Q: Which surface of the target, a FAS1 domain-containing protein from Desulfuromonadales, does this antibody Fv cover? The two sequences follow, each chain numbered sequentially.
Target: MSDIMETIAADDSLKILAKVIEVVGFSERLKGPGPFTFFAPNEEAFSKRNMDELLKDIDKLKTKLEYHLVSGSNLQATLDVRTIDSLITECGKSLSVYLDENEIMIDNAHIVQGDIECSNGVIHIVDNVFIPAHSGWYETTA
Starting binder, VH and VL: VH: DVQLQESGPSLVKPSQTLSLTCSVTGDSIGSGKLSWIRKFPGNRLEYMGFVFADFFDDYNPSLKSRISITRDTSKNQYYLDLNSVTTEDTATYYCANGGGRYWGQGTLVTVSA VL: DIVLTQSPATLSVTPGNSVSLSCRASQSVYRNLHWYQQKSHESPRLLIKYATRRISGIPSRFSGSGSGTDFTLSINSVETEDFGMYFCQQSRSSPRTFGGGTKLEIK

Predicted structure:
């Protein structure tokens, strides 16, 4: 059974993500022991973003990828919103989990293909790139 | 809203390069993916390829090294170049963005001697 | 290349009746299957993304189902504006491919 990184590399719908992972140097983390839940933005997810702007700050782009990674659990795509309303991510910030018109939303995204089993976790392919909330607010109030 | 429009010659001779422009309004060219799709006589659609900024491209292997998609961010334009055309390249050419939500009106290109 | 086979090639229907259009993939595309409508002299119009997700502004009489290799576009109570070509398209594997289309026409 392939690990998360091997699985991403083999999925043609995730080729943009695979290249982003390489550019920011995130491969070794995704090959780690887990268990991980990784929300993998597909090519549509990246098409909603300004890639020229994302590439200007590789460290910030890496933090955005860390926002897609939940350590310590192997979460199912049918997250129980009665008991789970947020997920703590690798970057230290939480993702909101809620229902919108009877569909599970994670931050700003739908799961388009869930429960992809890997040797060190699970992948859920999502249709948007997550955005850390309030990232610049505290800088202006100081 | 995003609007797309194809422009270029309607007639190209065999062995020449077909060159088309996709003009994008209502959004920045650097924010998204741009695809080229063509429709042959007989209603067969072919996905020719796409580019994603200067970061990634994916071309249909059937077009091999004949195809190139480029952009000029200062003009909000994308360009399709298809080299060494034959009569089998006669089709209506579309550019598309937004994961297929936005399409140009299409431009018919006839390849004929 | 993943081949998408649409059936039937032509479907004749009286307005008000319901229809189902089939798309079968030569190998699994998971849910990466999308449906387009194209009327005469118009550009393709995206109806359904990821097998089941209706695009904003598309009437609720359109619905999609399926995963893997077998997909269906359903139109409940066909209206006269619905006649035209319908294409499925997969985005799971490069190159992306379209089905051959189903022509929906008035009976």

A: VH sits over two helical stretches of the target. One offers Lys15, Ile16, Lys19, Val20 and Val23; the other runs from Glu43 through Phe46 and Met51 to Leu55. VL covers neighbouring loops, around Asp11 to Ser13 and His110 to Gln113. The surface is therefore a greasy strip bordered by charge. Everything said here about structure and binding is computed from predicted complexes and their interfaces, not measured.

Q: Take VH glycine 32 to valine in CDR-H1, with VL serine 93 to threonine in CDR-L3. Does the pair raise binding?

A: It doesn't; predicted binding is flat. VH position 32 has no steady target contact before or after, and VL position 93 stays merely near the target's Asp12. The likely reason is that neither substitution touches a working contact. The starting design remains the baseline.

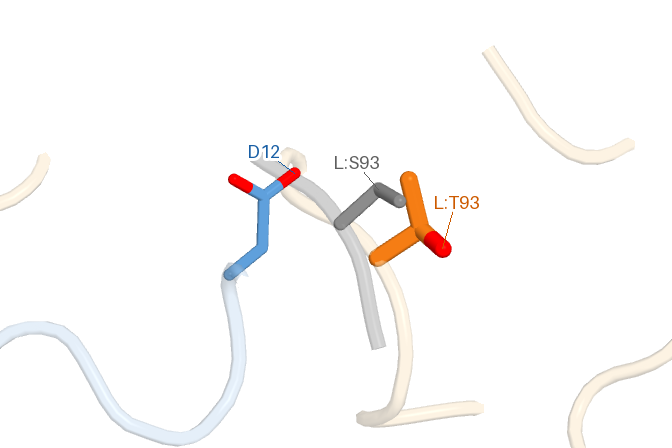
VL serine 93 to threonine near the target's Asp12, with the old side chain gray, the new one orange and target residues blue. Dashes in these pictures mark polar contacts in a single prediction; the description keeps to bonds found in a majority of the models.

Q: Next come VH lysine 33 to tyrosine (CDR-H1), VH alanine 53 to phenylalanine (CDR-H2) and VL serine 91 to threonine (CDR-L3). Is binding raised, lowered or preserved?

A: Raised, by prediction. Lys33 rests on the target's Ser47; Tyr33 keeps that contact and adds packing and a hydrogen bond to Glu43. Phe53 still packs on Met51, as Ala53 does, and Thr91 gains a backbone-to-backbone bond with Ser13. Tyrosine plausibly suits position 33 by offering both a ring and a hydroxyl, but the three substitutions can't be credited separately. This variant becomes the baseline.

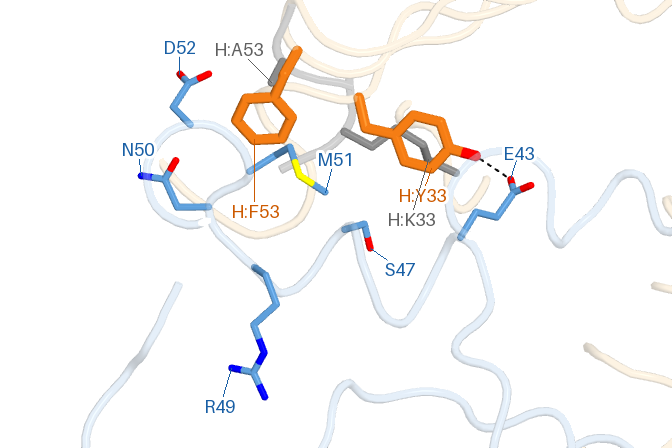
VH lysine 33 to tyrosine and alanine 53 to phenylalanine, beside the target's Glu43, Ser47 and Met51.

Q: How do VL tyrosine 50 to glutamate (CDR-L2) and VL arginine 96 to tyrosine (CDR-L3) alter recognition?

A: Predicted recognition worsens. Tyr50 hydrogen-bonds to the target's Asn42 and packs on Val112; Glu50 only comes near them. Arg96 has salt bridges to Asp12 and Glu43, of which Tyr96 retains just a hydrogen bond to Glu43. Losing a positive charge beside two acids probably hurts, though the pair isn't separated. The baseline stands.

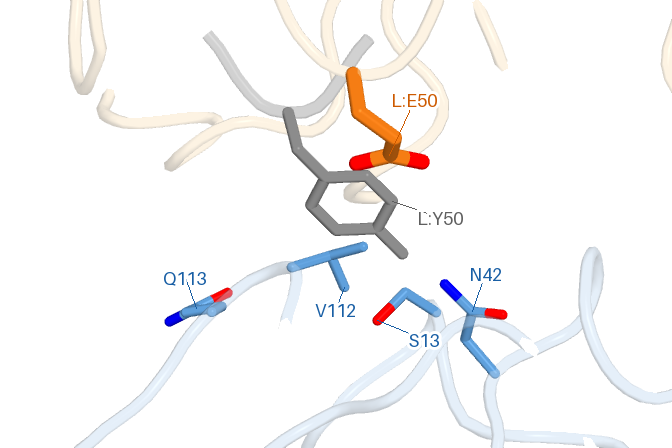
VL tyrosine 50 to glutamate, near the target's Asn42 and Val112.

Q: Three CDR-H2 substitutions come together: VH phenylalanine 52 to methionine, 55 to tyrosine and 56 to tryptophan. Do they raise binding?

A: They don't; predicted binding falls sharply. In the baseline, Phe52 packs on the target's Ile16, Phe46 and Met51, Phe55 on Lys19, Val20, Val23, Met51 and Leu55, and Phe56 on Lys15 and Lys19. The variant has no reliable predicted placement, so its new contacts can't be read, nor can one substitution be blamed. The baseline stays.

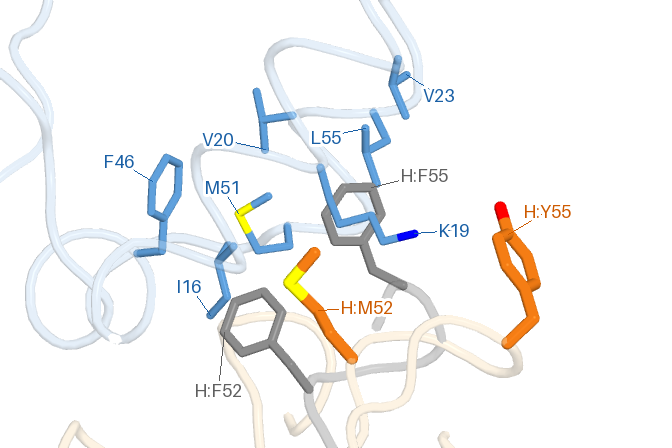
VH phenylalanine 52 to methionine and 55 to tyrosine, around the target's Ile16, Val20, Phe46 and Met51.

Q: Does VH phenylalanine 55 to glutamine, paired with VL serine 94 to isoleucine in CDR-L3, raise, lower or preserve binding?

A: It lowers it, by a large predicted margin. Phe55 is buried among Val20, Val23, Met51 and Leu55 of the target, whereas Ser94 only skirts Asp12 and Lys15. A polar amide is probably a poor replacement in that greasy setting, but the modelled pose is too uncertain to confirm it or to clear Ile94. The baseline is unchanged.

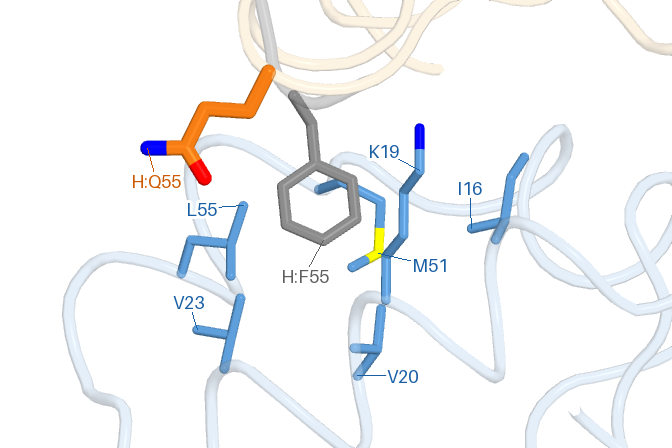
VH phenylalanine 55 to glutamine, among the target's Val20, Val23, Met51 and Leu55.

Q: How is recognition altered by VH phenylalanine 55 to tyrosine with VL arginine 31 to aspartate in CDR-L1?

A: It worsens greatly in the predictions. Position 55 again faces that hydrophobic cluster, and Arg31 packs on the target's Gln113 and hydrogen-bonds to the backbone of Val112. Tyrosine adds a polar hydroxyl and aspartate reverses a charge; either could contribute. With no dependable pose, the two can't be told apart, and the baseline holds.

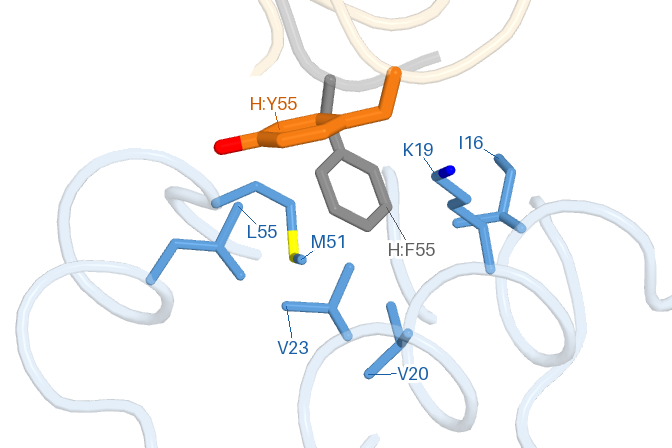
VH phenylalanine 55 to tyrosine, facing the target's Val20, Val23, Met51 and Leu55.

Q: Consider VH phenylalanine 56 to leucine in CDR-H2 and VL lysine 49 to tyrosine in the framework. Do they raise binding?

A: They do, in the predictions. Phe56 packs on the target's Lys15 and Lys19; Leu56 packs on Lys15 and Ile16, a sensible aliphatic match. Tyr49 lies near Glu44, Val112 and Asp127, where Lys49 lies near Glu44 alone. Elsewhere, VH Tyr33 reaches Ile16 and VH Arg71 forms a salt bridge with Asp52. The gain belongs to the pair, which becomes the new baseline.

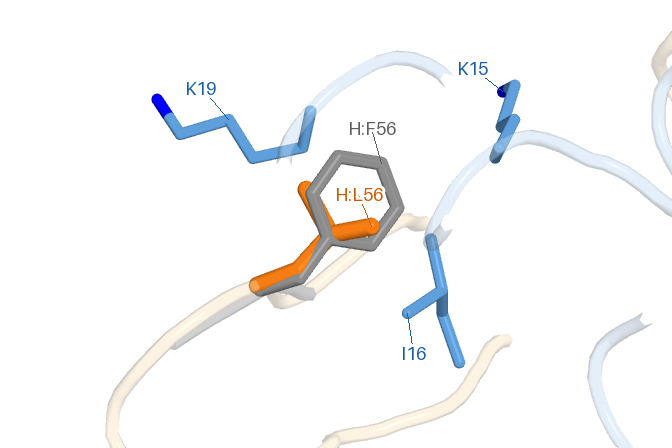
VH phenylalanine 56 to leucine, by the target's Lys15, Ile16 and Lys19.

Q: From there, does VH leucine 56 to asparagine, with VL serine 94 to aspartate, raise, lower or preserve binding?

A: It lowers predicted binding heavily. Leu56 packs on the target's Lys15 and Ile16, and Ser94 sits loosely near Asp12 and Lys15. Asparagine probably gives up the greasy contact with Ile16, while Asp94 brings a negative charge close to Asp12. No trustworthy pose emerges to weigh one against the other. The baseline remains.

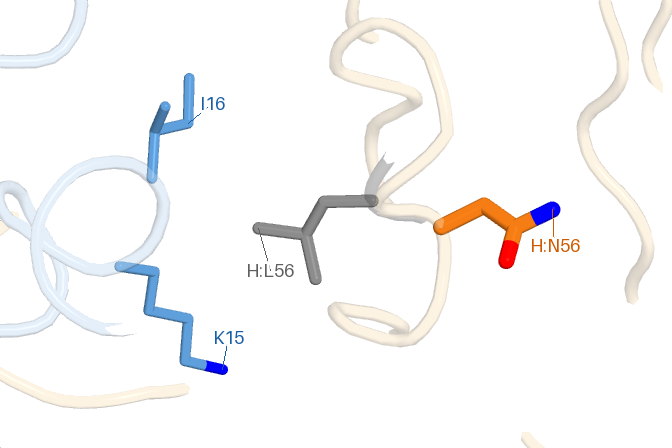
VH leucine 56 to asparagine, laid onto the earlier design's pose near the target's Lys15 and Ile16.

Q: How do VH phenylalanine 52 to leucine and VL arginine 92 to isoleucine, in CDR-L3, alter recognition?

A: Recognition is predicted to be far worse. Phe52 packs on the target's Ile16, Phe46 and Met51. Arg92 packs on Asp11, hydrogen-bonds to the backbone of Ala10, and pairs backbone to backbone with Asp12. Isoleucine has no charge to offer that acidic loop, a likely cost, but Leu52 may matter as well. The pose is unresolved and the baseline stays.

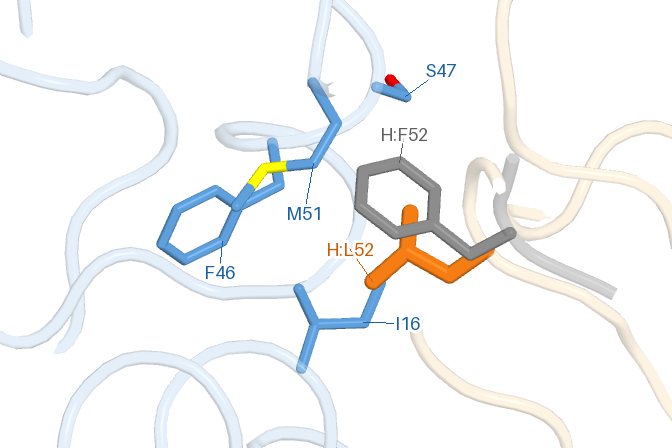
VH phenylalanine 52 to leucine, laid onto the earlier design's pose by the target's Ile16, Phe46 and Met51.

Q: Do VH isoleucine 29 to proline in CDR-H1 and VH phenylalanine 53 to methionine raise binding?

A: They don't; they lower it, by prediction. Pro29 gains packing on the target's Lys48, and Met53 keeps Met51 and Asp52 while exchanging Asn50 for Leu55. But the whole pose shifts: Phe52 loses Phe46, and Phe55 loses Val20 and Met51. Those lost hydrophobic contacts may outweigh new ones from VH Gly30 and Ser31. The baseline is kept.

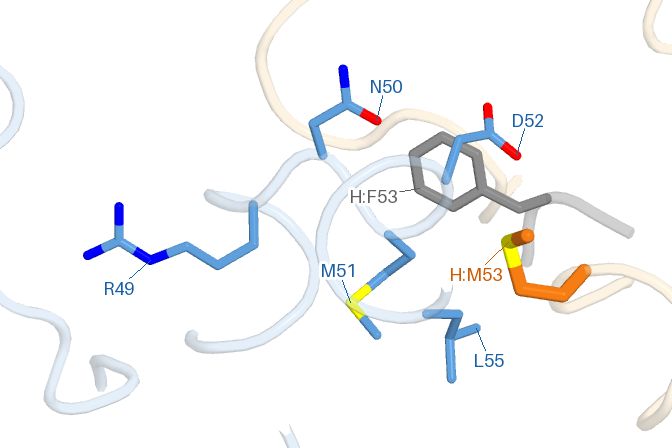
VH phenylalanine 53 to methionine, near the target's Asn50, Met51, Asp52 and Leu55.

Q: Is binding raised, lowered or preserved by VH phenylalanine 53 to glycine with VH leucine 56 to tyrosine?

A: Lowered, the predictions say. Phe53 packs on the target's Asn50, Met51 and Asp52; Gly53, lacking a side chain, has no steady contact. Tyr56 still packs on Lys15 and Ile16, yet nearby VH Asp58 loses its salt bridge with Lys15 and VH Tyr33 leaves Ile16. Which substitution causes this is unclear. The baseline is unchanged.

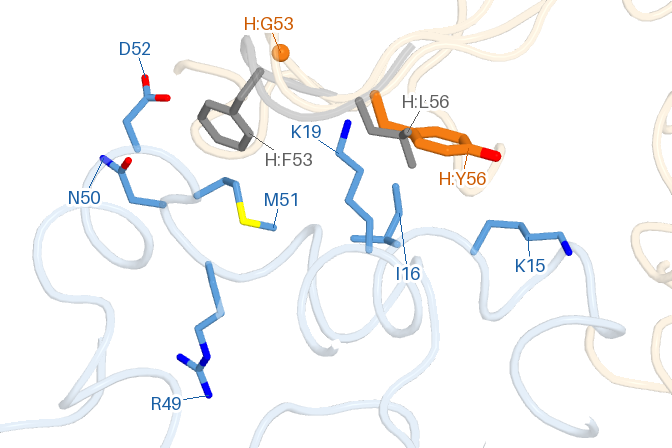
VH phenylalanine 53 to glycine and leucine 56 to tyrosine, near the target's Lys15, Ile16 and Met51.

Q: How do VL arginine 53 to lysine (CDR-L2) and VL arginine 92 to glutamate alter recognition?

A: It worsens badly, as modelled. Arg53 makes a salt bridge with the target's Glu103 and packs on Val112; Arg92 serves the loop at Ala10, Asp11 and Asp12. Glutamate there probably meets like charge. Lysine keeps its charge, but without a settled pose its share can't be judged. The baseline stands.

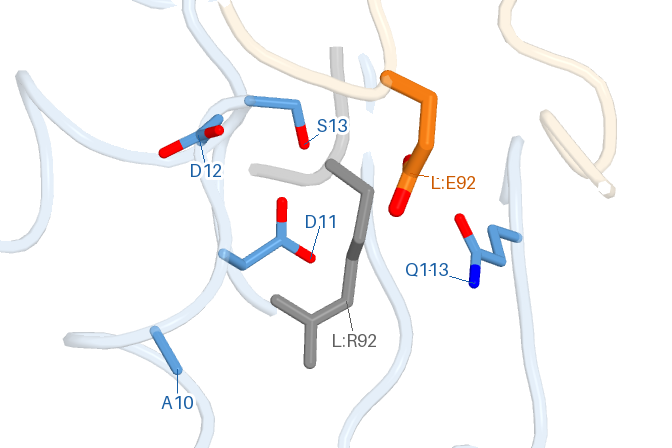
VL arginine 92 to glutamate, by the target's Ala10, Asp11 and Asp12.

Q: Now VH phenylalanine 53 to alanine and VH phenylalanine 55 to isoleucine. Do they raise binding?

A: They do, by prediction. Ala53 only sits near the target's Met51, Asp52 and Leu55, and Ile55 packs on Lys19 and Leu55, fewer residues than Phe55 does. Around them, though, VH Phe52 adds Val20, Ser31 packs on Ser47 and Arg101 packs on Glu44. Isoleucine at least keeps position 55 hydrophobic, and the rearranged neighbours may supply the rest. This variant is the new baseline.

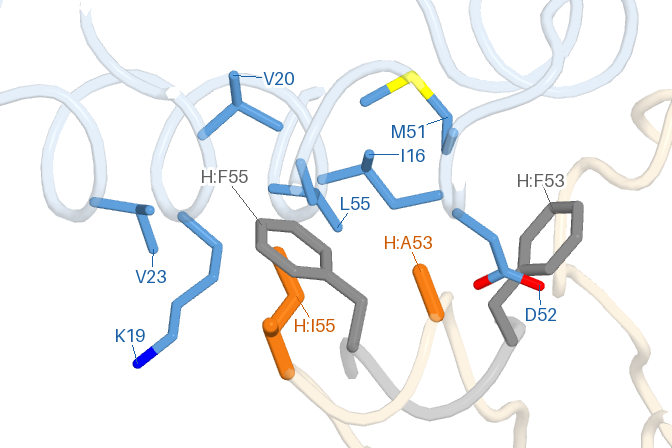
VH phenylalanine 53 to alanine and 55 to isoleucine, near the target's Lys19, Val20, Met51 and Leu55.

Q: Does VH glycine 30 to alanine in CDR-H1, with VL threonine 91 to alanine, raise, lower or preserve binding?

A: It lowers predicted binding. Gly30 has a backbone-to-backbone bond with the target's Met51, which Ala30 loses; Ala91 keeps the equivalent bond with Ser13. VH Phe52 also drops Val20, and VL Asn32 drops its hydrogen bond to Asp11. The loss at position 30 is the more visible one, though the pair isn't separated. The baseline stays.

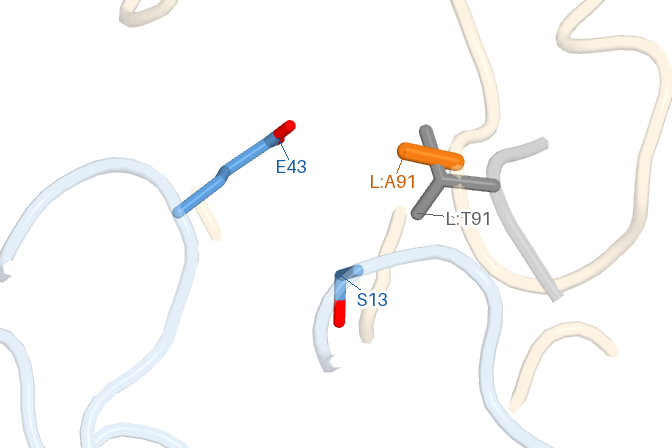
VL threonine 91 to alanine, beside the target's Ser13.

Q: How do VH serine 31 to phenylalanine (CDR-H1) and VL arginine 92 to leucine alter recognition?

A: It becomes far worse in the predictions. Ser31 packs on the target's Ser47, while Phe31 only hovers near Arg49, Asn50 and Met51. Leu92 loses the salt bridge with Asp11, and its backbone bond moves from Asp12 to Ser13. An uncharged side chain can't answer Asp11's charge, a probable part of the cost. The baseline is kept.

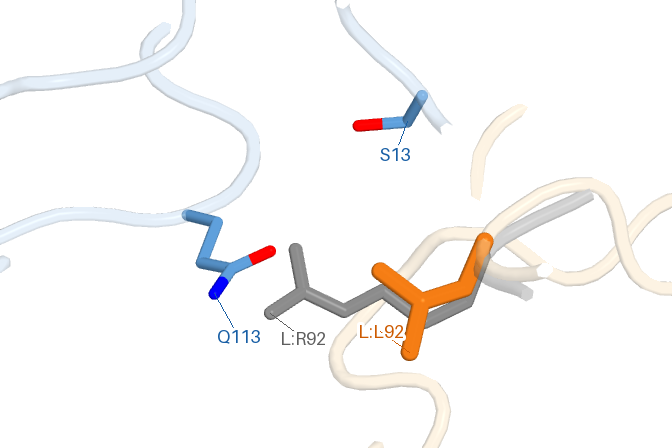
VL arginine 92 to leucine, with the old binder laid onto the new pose near the target's Ser13 and Gln113.

Q: Do VH phenylalanine 52 to methionine and VH arginine 101 to lysine, in CDR-H3, raise binding?

A: No; predicted binding drops. Met52 holds on to the target's Ile16 and Met51 but loses Val20 and Phe46. Arg101 has a salt bridge with Glu44, and Lys101 has no steady contact despite its equal charge. Both losses plausibly count, in unknown proportion. The baseline remains.

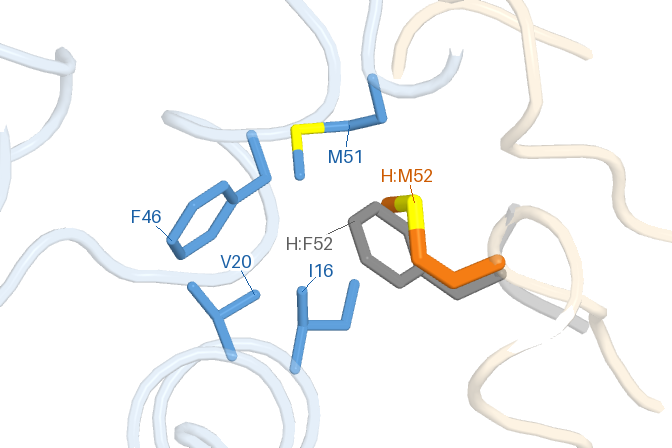
VH phenylalanine 52 to methionine, by the target's Ile16, Val20, Phe46 and Met51.

Q: Is binding raised, lowered or preserved by VH isoleucine 29 to valine with VH serine 31 to proline?

A: Lowered, by prediction. Val29 keeps the packing of Ile29 on the target's Lys48 and Arg49. Pro31 gives up Ser47, and VH Phe52 loses Val20. The contacts point towards position 31, without proving it. The baseline is not replaced.

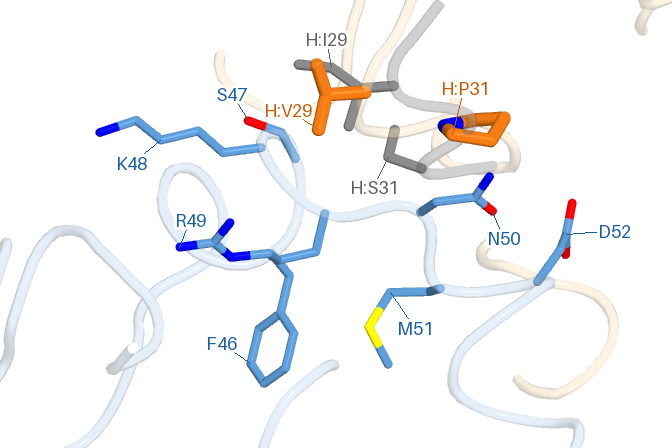
VH isoleucine 29 to valine and serine 31 to proline, near the target's Ser47, Lys48 and Arg49.

Q: Which design is best overall, and what is its sequence?

A: The variant with VH Ala53 and Ile55, which also carries VH Tyr33 and Leu56 and VL Tyr49 and Thr91. It is predicted to be far better than the start. Position 53 has returned to its original alanine.
Final binder, VH and VL: VH: DVQLQESGPSLVKPSQTLSLTCSVTGDSIGSGYLSWIRKFPGNRLEYMGFVFADILDDYNPSLKSRISITRDTSKNQYYLDLNSVTTEDTATYYCANGGGRYWGQGTLVTVSA VL: DIVLTQSPATLSVTPGNSVSLSCRASQSVYRNLHWYQQKSHESPRLLIYYATRRISGIPSRFSGSGSGTDFTLSINSVETEDFGMYFCQQTRSSPRTFGGGTKLEIK

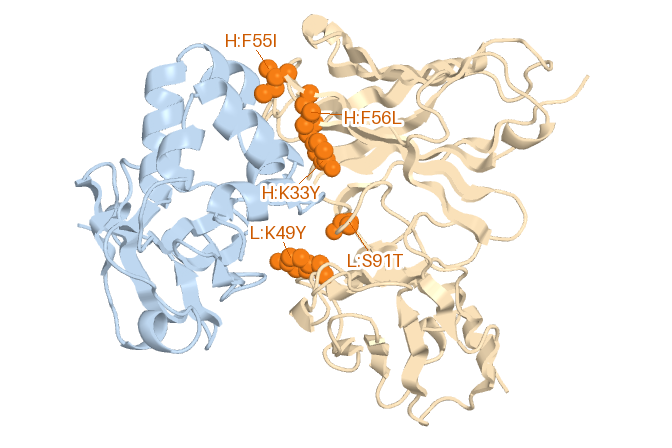
The whole final complex, target pale blue and binder pale orange, with side chains that differ from the start as orange spheres.

Q: What, then, does this target want from a binder?

A: The predictions favor a hydrophobic CDR-H2 against the two helices. Phenylalanine at VH 52 does best: methionine and leucine both accompany losses, always alongside other substitutions. At VH 55, isoleucine and phenylalanine serve, while variants with tyrosine or glutamine fall far. At VH 56, leucine fits Lys15 and Ile16; the asparagine variant does very badly. Position 53 tolerates alanine.

In CDR-H1, they favor tyrosine at 33 for Glu43, with glycine at 30 and serine at 31 left alone. VH Arg101 pairs with Glu44, where lysine finds no partner.

On VL, arginine matters most beside the target's acids: 92 at Asp11, 96 at Asp12 and Glu43, and 53 at Glu103. Every variant that replaces Arg92 is far worse, though never tested alone. Tyr50 is best kept for Asn42 and Val112.

What to avoid is polarity in the greasy strip and negative charge facing the acidic loop. VH Asp54 and Asp58 already lie near Asp52 and Asp12, although Asp58 also pairs with Lys15. Whether any of these designs really binds remains unknown.